Client: The target is a WhiB family transcriptional regulator from Gordonia: MTTSAVQPLHVPLTALIFASETPDWTGALCADPGLNPELWHPFPTEDAGVAVEVCHRCPLRAECLQFGKTNRLPGVWGGERLG

The starting minibinder is: PPPIPHNLPKMLIGYLHRRQIEILDDLIKEGKDTKRVRKRKKEVLKQMKNPESPEKMVLDTIEFDKELEEILNQ

Predicted structure:
């Protein structure tokens, strides 16, 4: 009756990259190679201030936030901690 | 043909890495193809410590989805 606990229930991970509704990330400030991806995925008790500040200056902030909400993604998206 | 993206935001890169680890850990718990899965996990952890390029991240994610499909459809 019950199936495997492994469930790629959501779409394949590549769908987050290639789906037609995925934003063109040109100009995203958080794409700067000097920035650590882990700043956008803090543990619940950790400070996310650096990531939030970068997102607030980003020209793609609104698109990024919408993308994170629509896809129910955890982490900081568009300056908001989701998930 | 749609090109491989040149830019990926850090929150997406981080999510892709973390989600891959979560899926691989679940496969290990279930004992599915454990040697292959542990090898892939080591590679993902290495990429998390030393992110190379957005293009590489995209290609690695494509290969991850393909490998997962193979494991789940045995």
């Amino acid at each position: 009756m019950t199936t495997s606990a492994v469930q790629p229930l959501h779409v394949p991970l590549t769908a987050l990259i290639f789906a037609s509704e995925t934003p063109d990330w040109t100009g995203a400030l958080c794409a700067d190679p000097g920035l650590n991806p882990e700043l956008w995925h803090p543990f619940p008790t950790e400070d996310a201030g650096v990531a939030v500040e970068v997102c607030h200056r980003c020209p793609l902030r609104a698109e990024c936030l919408q993308f994170g909400k629509t896809n129910r993604l955890p982490g900081v998206w568009g300056g908001e901690r989701l998930g | 043909p749609p090109p491989i993206p040149h830019n990926l935001p850090k929150m997406l890169i981080g999510y892709l890495h973390r989600r891959q680890i979560e899926i691989l850990d679940d496969l290990i718990k279930e004992g599915k193809d454990t040697k292959r899965v542990r090898k892939r996990k080591k590679e993902v952890l290495k990429q998390m410590k030393n992110p190379e390029s957005p293009e590489k991240m995209v290609l690695d994610t494509i290969e991850f989805d393909k490998e997962l499909e193979e494991i789940l459809n045995q």

Consultant: Every structure and outcome here reflects a computed view of the interface rather than a laboratory measurement.

Client: Do the substitutions L12Y and E30N make this a weaker binder?

Consultant: Yes, it is predicted to be far weaker than the parent, meaning the best design so far. Binder L12 rests against target L16 and W77, while E30 only grazes target S4. The candidate has no reliable bound arrangement. Tyrosine may be too bulky for the leucine's hydrophobic site, though the substitutions are not separated.

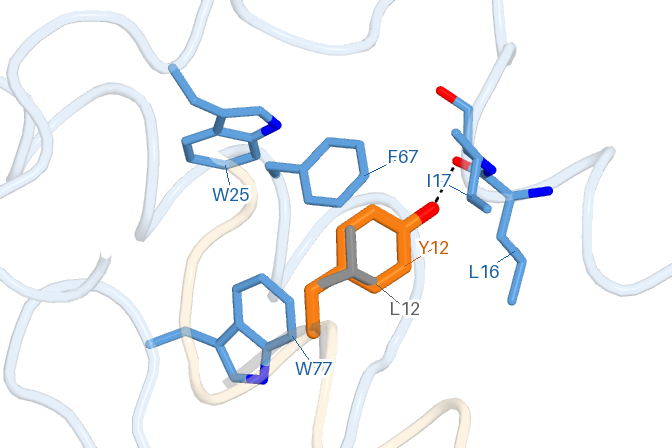
L12Y near target L16, W25 and W77, with the old side chain gray, the new one orange and target residues blue. The close-ups each come from a single predicted structure, whose polar contacts are dashed; the text follows the consensus of the predictions, so the two can differ.

Client: Is it correct to say that P3L with E30Y outperforms the parent?

Consultant: No, predicted performance is on par, so the parent stays. Binder position 3 skims target F18 as either proline or leucine, and Y30 finds no lasting contact. Both positions appear peripheral.

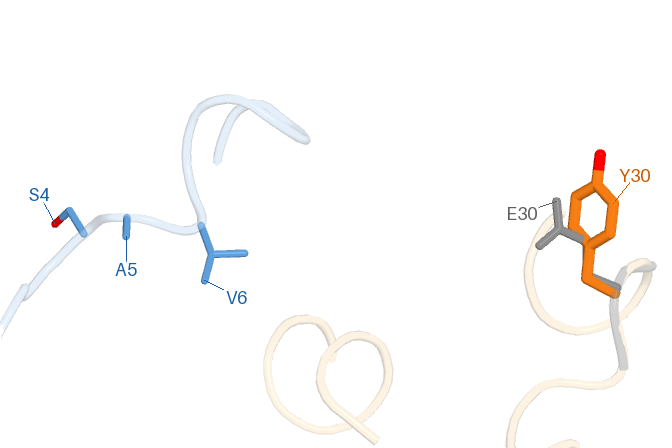
E30Y beside target S4, A5 and V6.

Client: Are I62F and D65L likely to harm binding?

Consultant: Yes, severe harm is predicted. Binder I62 lies against target T14 and F18, while D65 hydrogen-bonds to the backbone of target L13 and T14 and to the T14 side chain. The candidate cannot be placed with confidence. Leucine's side chain cannot make those bonds, a plausible cause, although the larger phenylalanine may contribute.

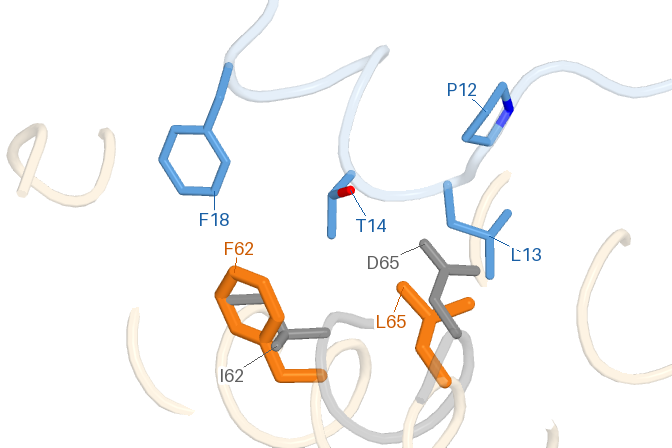
D65L and I62F with target P12, L13, T14 and F18.

Client: What is the impact of E30M and I62M on binding strength?

Consultant: Predicted strength is essentially unaffected, and neither is kept. Binder M62 covers target T14 and F18 as isoleucine does, suggesting that a flexible hydrophobic chain can do the same job. M30 has no steady partner.

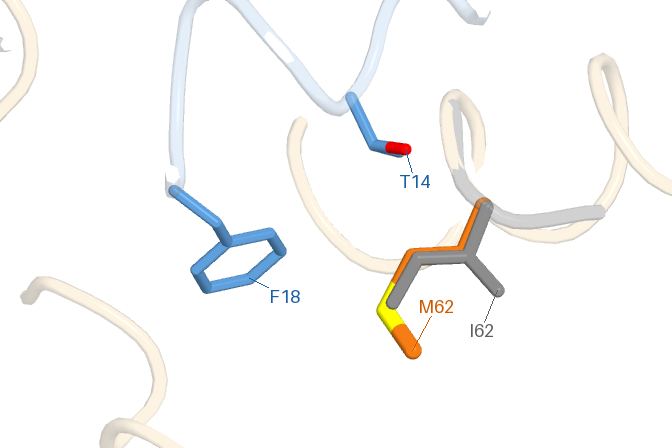
I62M beside target T14 and F18.

Client: Do K10R and L16G weaken the binder?

Consultant: Yes, it is predicted to be weaker. The binder's K10 side chain hydrogen-bonds to the backbone of target C30, A31 and D32. Arginine loses those bonds while retaining the packing and the main-chain bond to C30. Binder G16 gives up leucine's contact with target I17, and binder R19 and T61 also lose packing. Glycine may loosen the first helix, but either substitution could be responsible.

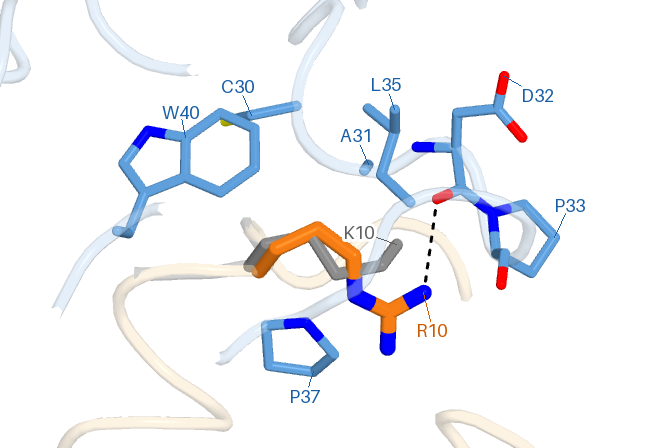
K10R among target C30, A31, D32 and W40.

Client: Does the candidate with K32R and V58T outperform the parent?

Consultant: It does in the prediction, and becomes the new parent. Binder T58, in the third helix, meets target I17 and F18 just as the similarly shaped valine does. Loop position 32 has no stable target contact either way, and binder P5 loses touch with target F18. These contacts do not explain the gain.

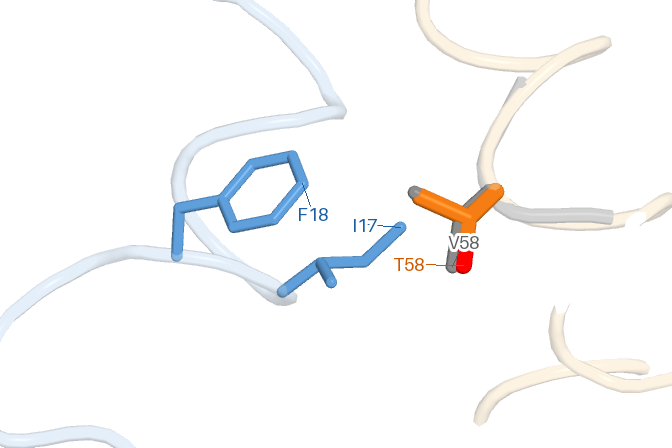
V58T beside target I17 and F18.

Client: Are R18F and T61A likely to be harmful?

Consultant: Yes, binding is expected to suffer. Binder R18 forms a salt bridge with target E38 and both touches target H41 and bonds to its backbone; phenylalanine keeps none of this. Binder T61 reaches target L13, T14 and I17, whereas alanine reaches only L13. Lost charge pairing and thinner packing could both matter.

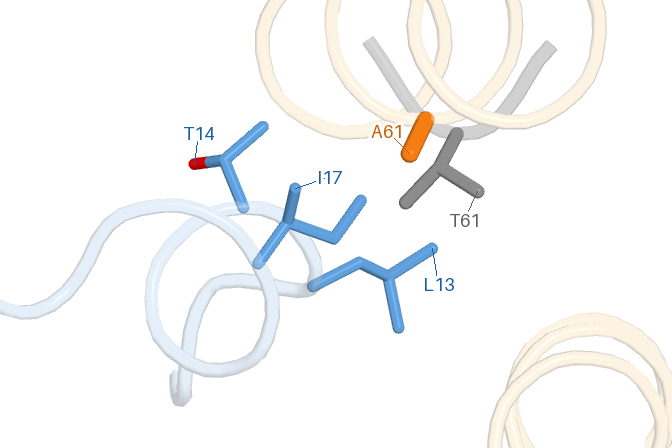
T61A with target L13, T14 and I17.

Client: How do K10H and I13L affect binding strength?

Consultant: Predicted strength falls sharply. Binder H10 still bonds to the backbone of target C30 and D32 but misses A31 and L35, perhaps for lack of lysine's reach. Binder L13 loses isoleucine's contact with target P37, and R18 loses its bond to target H41. The damage may be shared.

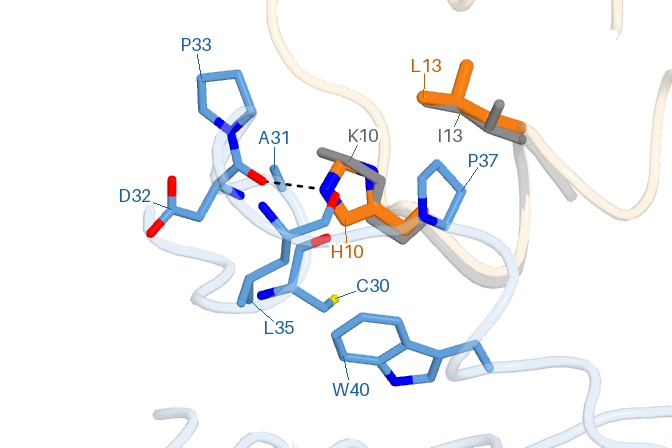
K10H and I13L near target C30, A31, D32, L35 and P37.

Client: Do P5M and D65H make a weaker binder?

Consultant: Yes, far weaker by prediction. In the parent, binder loop residue P5 touches target I17, and D65 bonds to target L13 and T14. The candidate has no dependable placement. Aspartate suits the exposed backbone amides at the start of a helix, and histidine probably replaces it poorly, though P5M may also cost something.

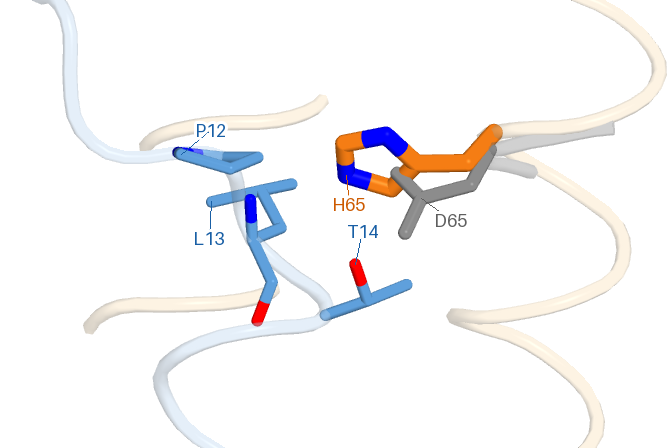
D65H beside target P12, L13 and T14.

Client: Is it fair to say that L27I with I62E outperforms the parent?

Consultant: No, it is predicted to underperform. Binder I27 loses leucine's contact with target V6, and E62 keeps target T14 but loses F18, which binder P5 now touches. Since methionine is tolerated at 62, a charge beside that aromatic ring is a reasonable suspect.

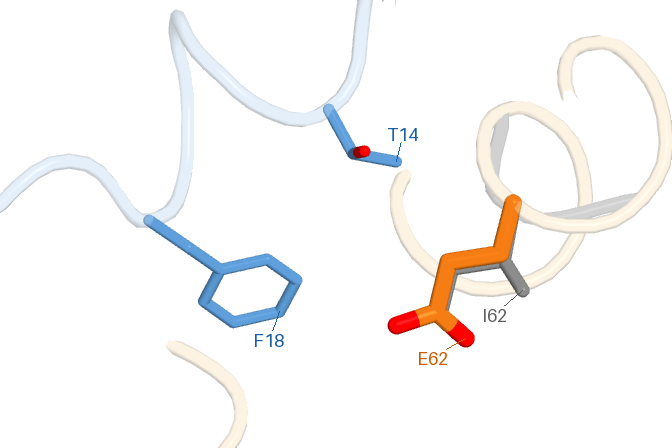
I62E with target T14 and F18.

Client: Would L12H and T58F be likely to harm binding?

Consultant: Yes, the predicted harm is large. Binder L12 sits against target L16 and W77, and T58 against target I17 and F18; no trustworthy complex emerges with their replacements. Histidine brings polarity to a hydrophobic patch, while phenylalanine may crowd a site that accepts valine and threonine.

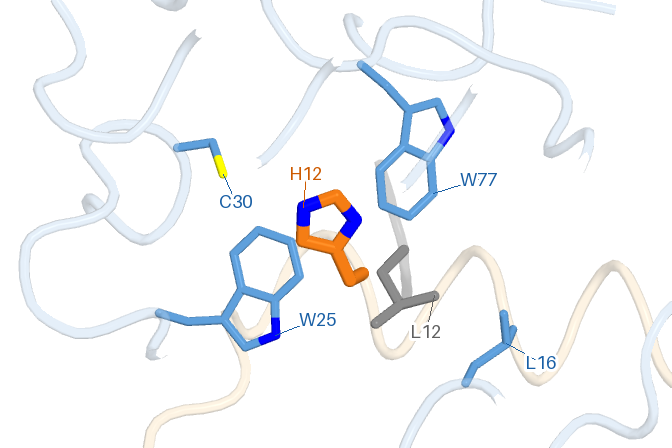
L12H near target L16, W25, C30 and W77.

Client: Identify the impact of G14D and Y15I.

Consultant: Modelled binding strength drops steeply. Binder G14 lies just within reach of target P37 and H41, and Y15 spreads across target L16, L73 and P74. The new contacts are too uncertain to describe. Aspartate may crowd the gap or repel target E38, and isoleucine lacks tyrosine's broad ring.

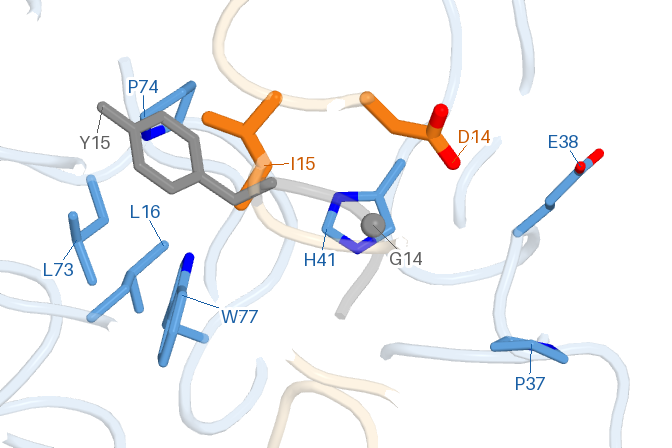
Y15I and G14D among target L16, P37, E38, H41, L73 and P74.

Client: Do Q20M and E30N weaken binding?

Consultant: No, predicted binding is about unchanged, and the parent stays. Binder M20 meets target L13 as glutamine does, while N30 loses only glancing contact with target A5 and V6. This tolerance of E30N points to L12Y as the likelier problem in the first candidate.

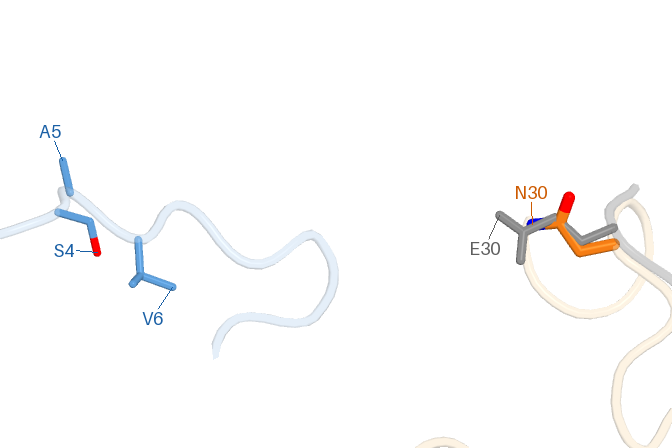
E30N beside target S4, A5 and V6.

Client: Does P9M with K10L outperform the parent?

Consultant: No, it is predicted to underperform badly. Binder P9 leans on target W25, and K10 bonds to the target backbone from C30 to D32. No convincing binding mode remains. Losing proline's rigidity just before the first helix, lysine's amino group, or both could explain it.

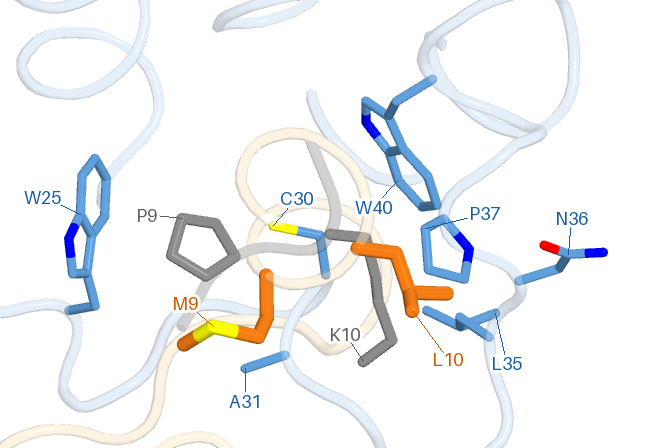
K10L and P9M laid onto the parent's pose, near target W25, C30, A31 and W40.

Client: Are M11P and L68V likely to be harmful?

Consultant: No, they are predicted to be highly beneficial, and this candidate becomes the parent. Binder P11 keeps methionine's contacts with target W40 and W77 and its backbone bond to target H41, while leaving target C30 and C64. Binder V68 gains target H10, binder L16 and I23 gain target L13, and K10 loses its main-chain bond to target C30. Proline may steady the start of the helix while fitting against the tryptophans, but this pair alone cannot assign credit.

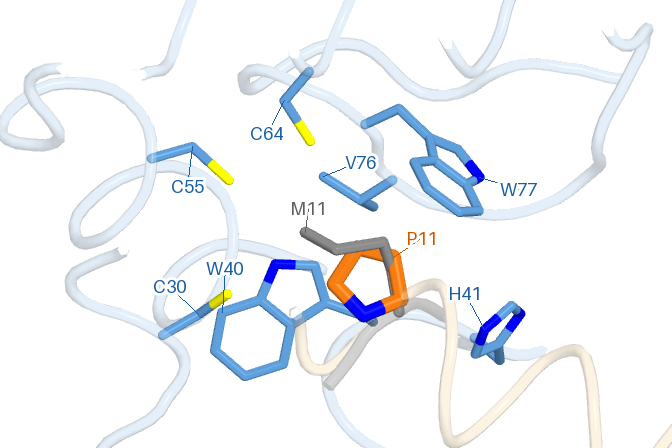
M11P among target C30, W40, H41, C64 and W77.

Client: What do N7Q and K10G do to binding strength?

Consultant: Predicted strength is about the same, so neither is carried forward. Binder G10 loses all of lysine's side-chain contacts but restores the main-chain bond to target C30, which binder P11 now touches too. Binder Q7 trades target W25 for contact with A31 and a bond to the G27 backbone. These gains may compensate, so lysine is not indispensable in this setting.

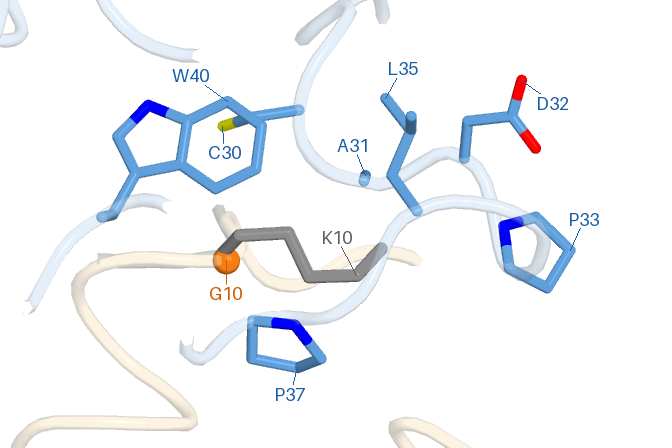
K10G near target C30, A31, D32 and W40.

Client: Do P9I and P51I make the binder weaker?

Consultant: Yes, much weaker in the prediction. Both prolines sit in binder loops, P9 against target W25 and P51 against target P37, and the candidate has no credible docked position. Isoleucine is also hydrophobic, so ring shape or backbone restraint probably matters at one or both sites.

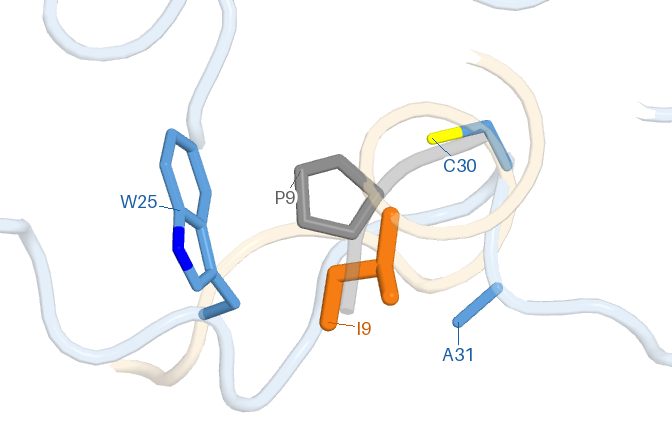
P9I laid onto the parent's pose, beside target W25, C30 and A31.

Client: Is it correct that Q20V with L72T outperforms the parent?

Consultant: No, computed performance is level, and the parent stays. Binder V20 only brushes target L13, where glutamine makes fuller contact, and T72 loses leucine's contact with target H10. Binder N7 picks up target A31. Neither diminished contact seems essential.

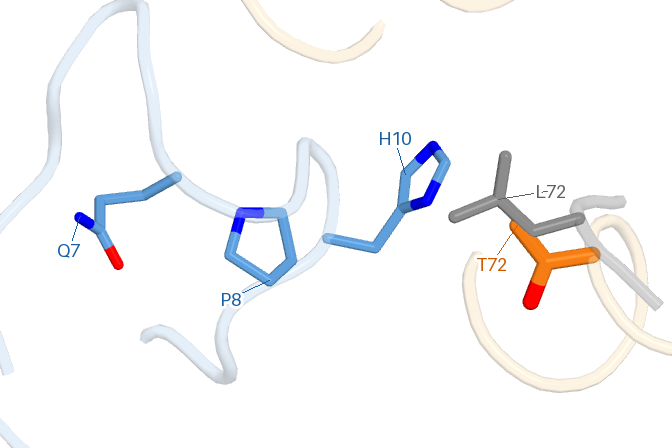
L72T beside target Q7, P8 and H10.

Client: Are P11M and Q74N likely to hurt binding?

Consultant: Yes, a large loss is predicted. Binder M11 regains target C30 and C64, K10 regains its main-chain bond, and N7 shifts from target W25 to A31. Binder position 74 has no steady contact either way, so losing proline is the likely cause. That supports M11P as the source of the earlier gain, and suggests fit or rigidity matters more than touching additional residues.

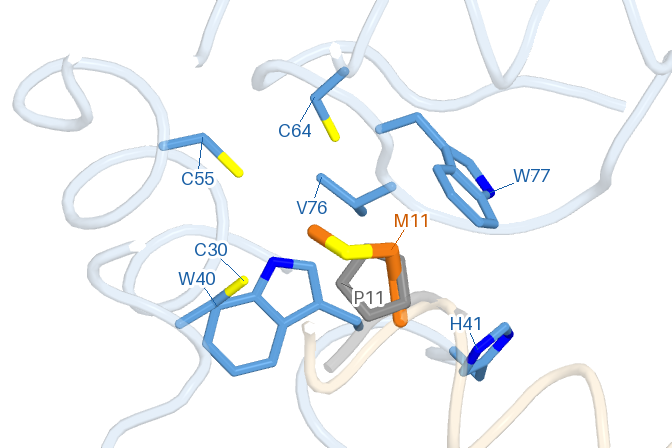
P11M among target C30, W40, H41, C64 and W77.

Client: Which design is best overall?

Consultant: The one carrying M11P, K32R, V58T and L68V, predicted to bind far better than the start and with a confidently modelled interface: PPPIPHNLPKPLIGYLHRRQIEILDDLIKEGRDTKRVRKRKKEVLKQMKNPESPEKMTLDTIEFDKEVEEILNQ

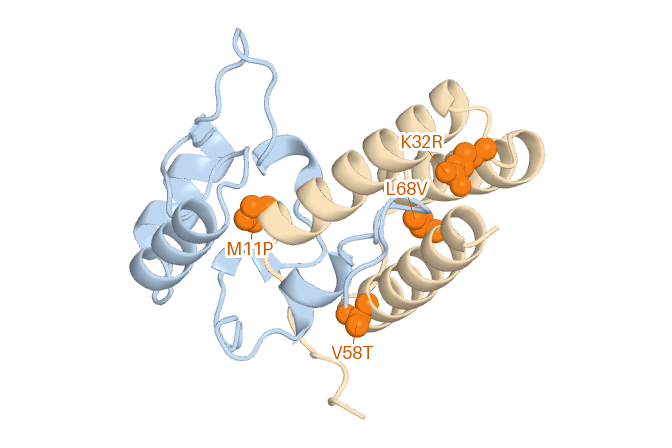
The final complex, with the target pale blue, the binder pale orange and side chains that differ from the start as orange spheres.

Client: What does this target want from a binder?

Consultant: Around the binder's first helix, the predictions favor prolines at 9 and 11 against the target's tryptophans, leucine at 12 against target L16 and W77, glycine at 14 beside an aromatic 15, and arginine at 18 facing target E38. Lysine suits binder position 10, although glycine is tolerated alongside Q7 and P11. On the third helix, they favor a compact residue at 58, threonine at 61 and a nonpolar chain at 62, together covering target L13, T14, I17 and F18, with aspartate at 65 bonding to the target backbone.

Binder positions 3, 20, 30 and 72 look permissive. Because substitutions come in pairs, individual preferences remain inferences, but the predictions argue against aromatic rings at 12 or 58, a negative charge at 14 or 62, glycine at 16, and giving up P9, P11 or D65.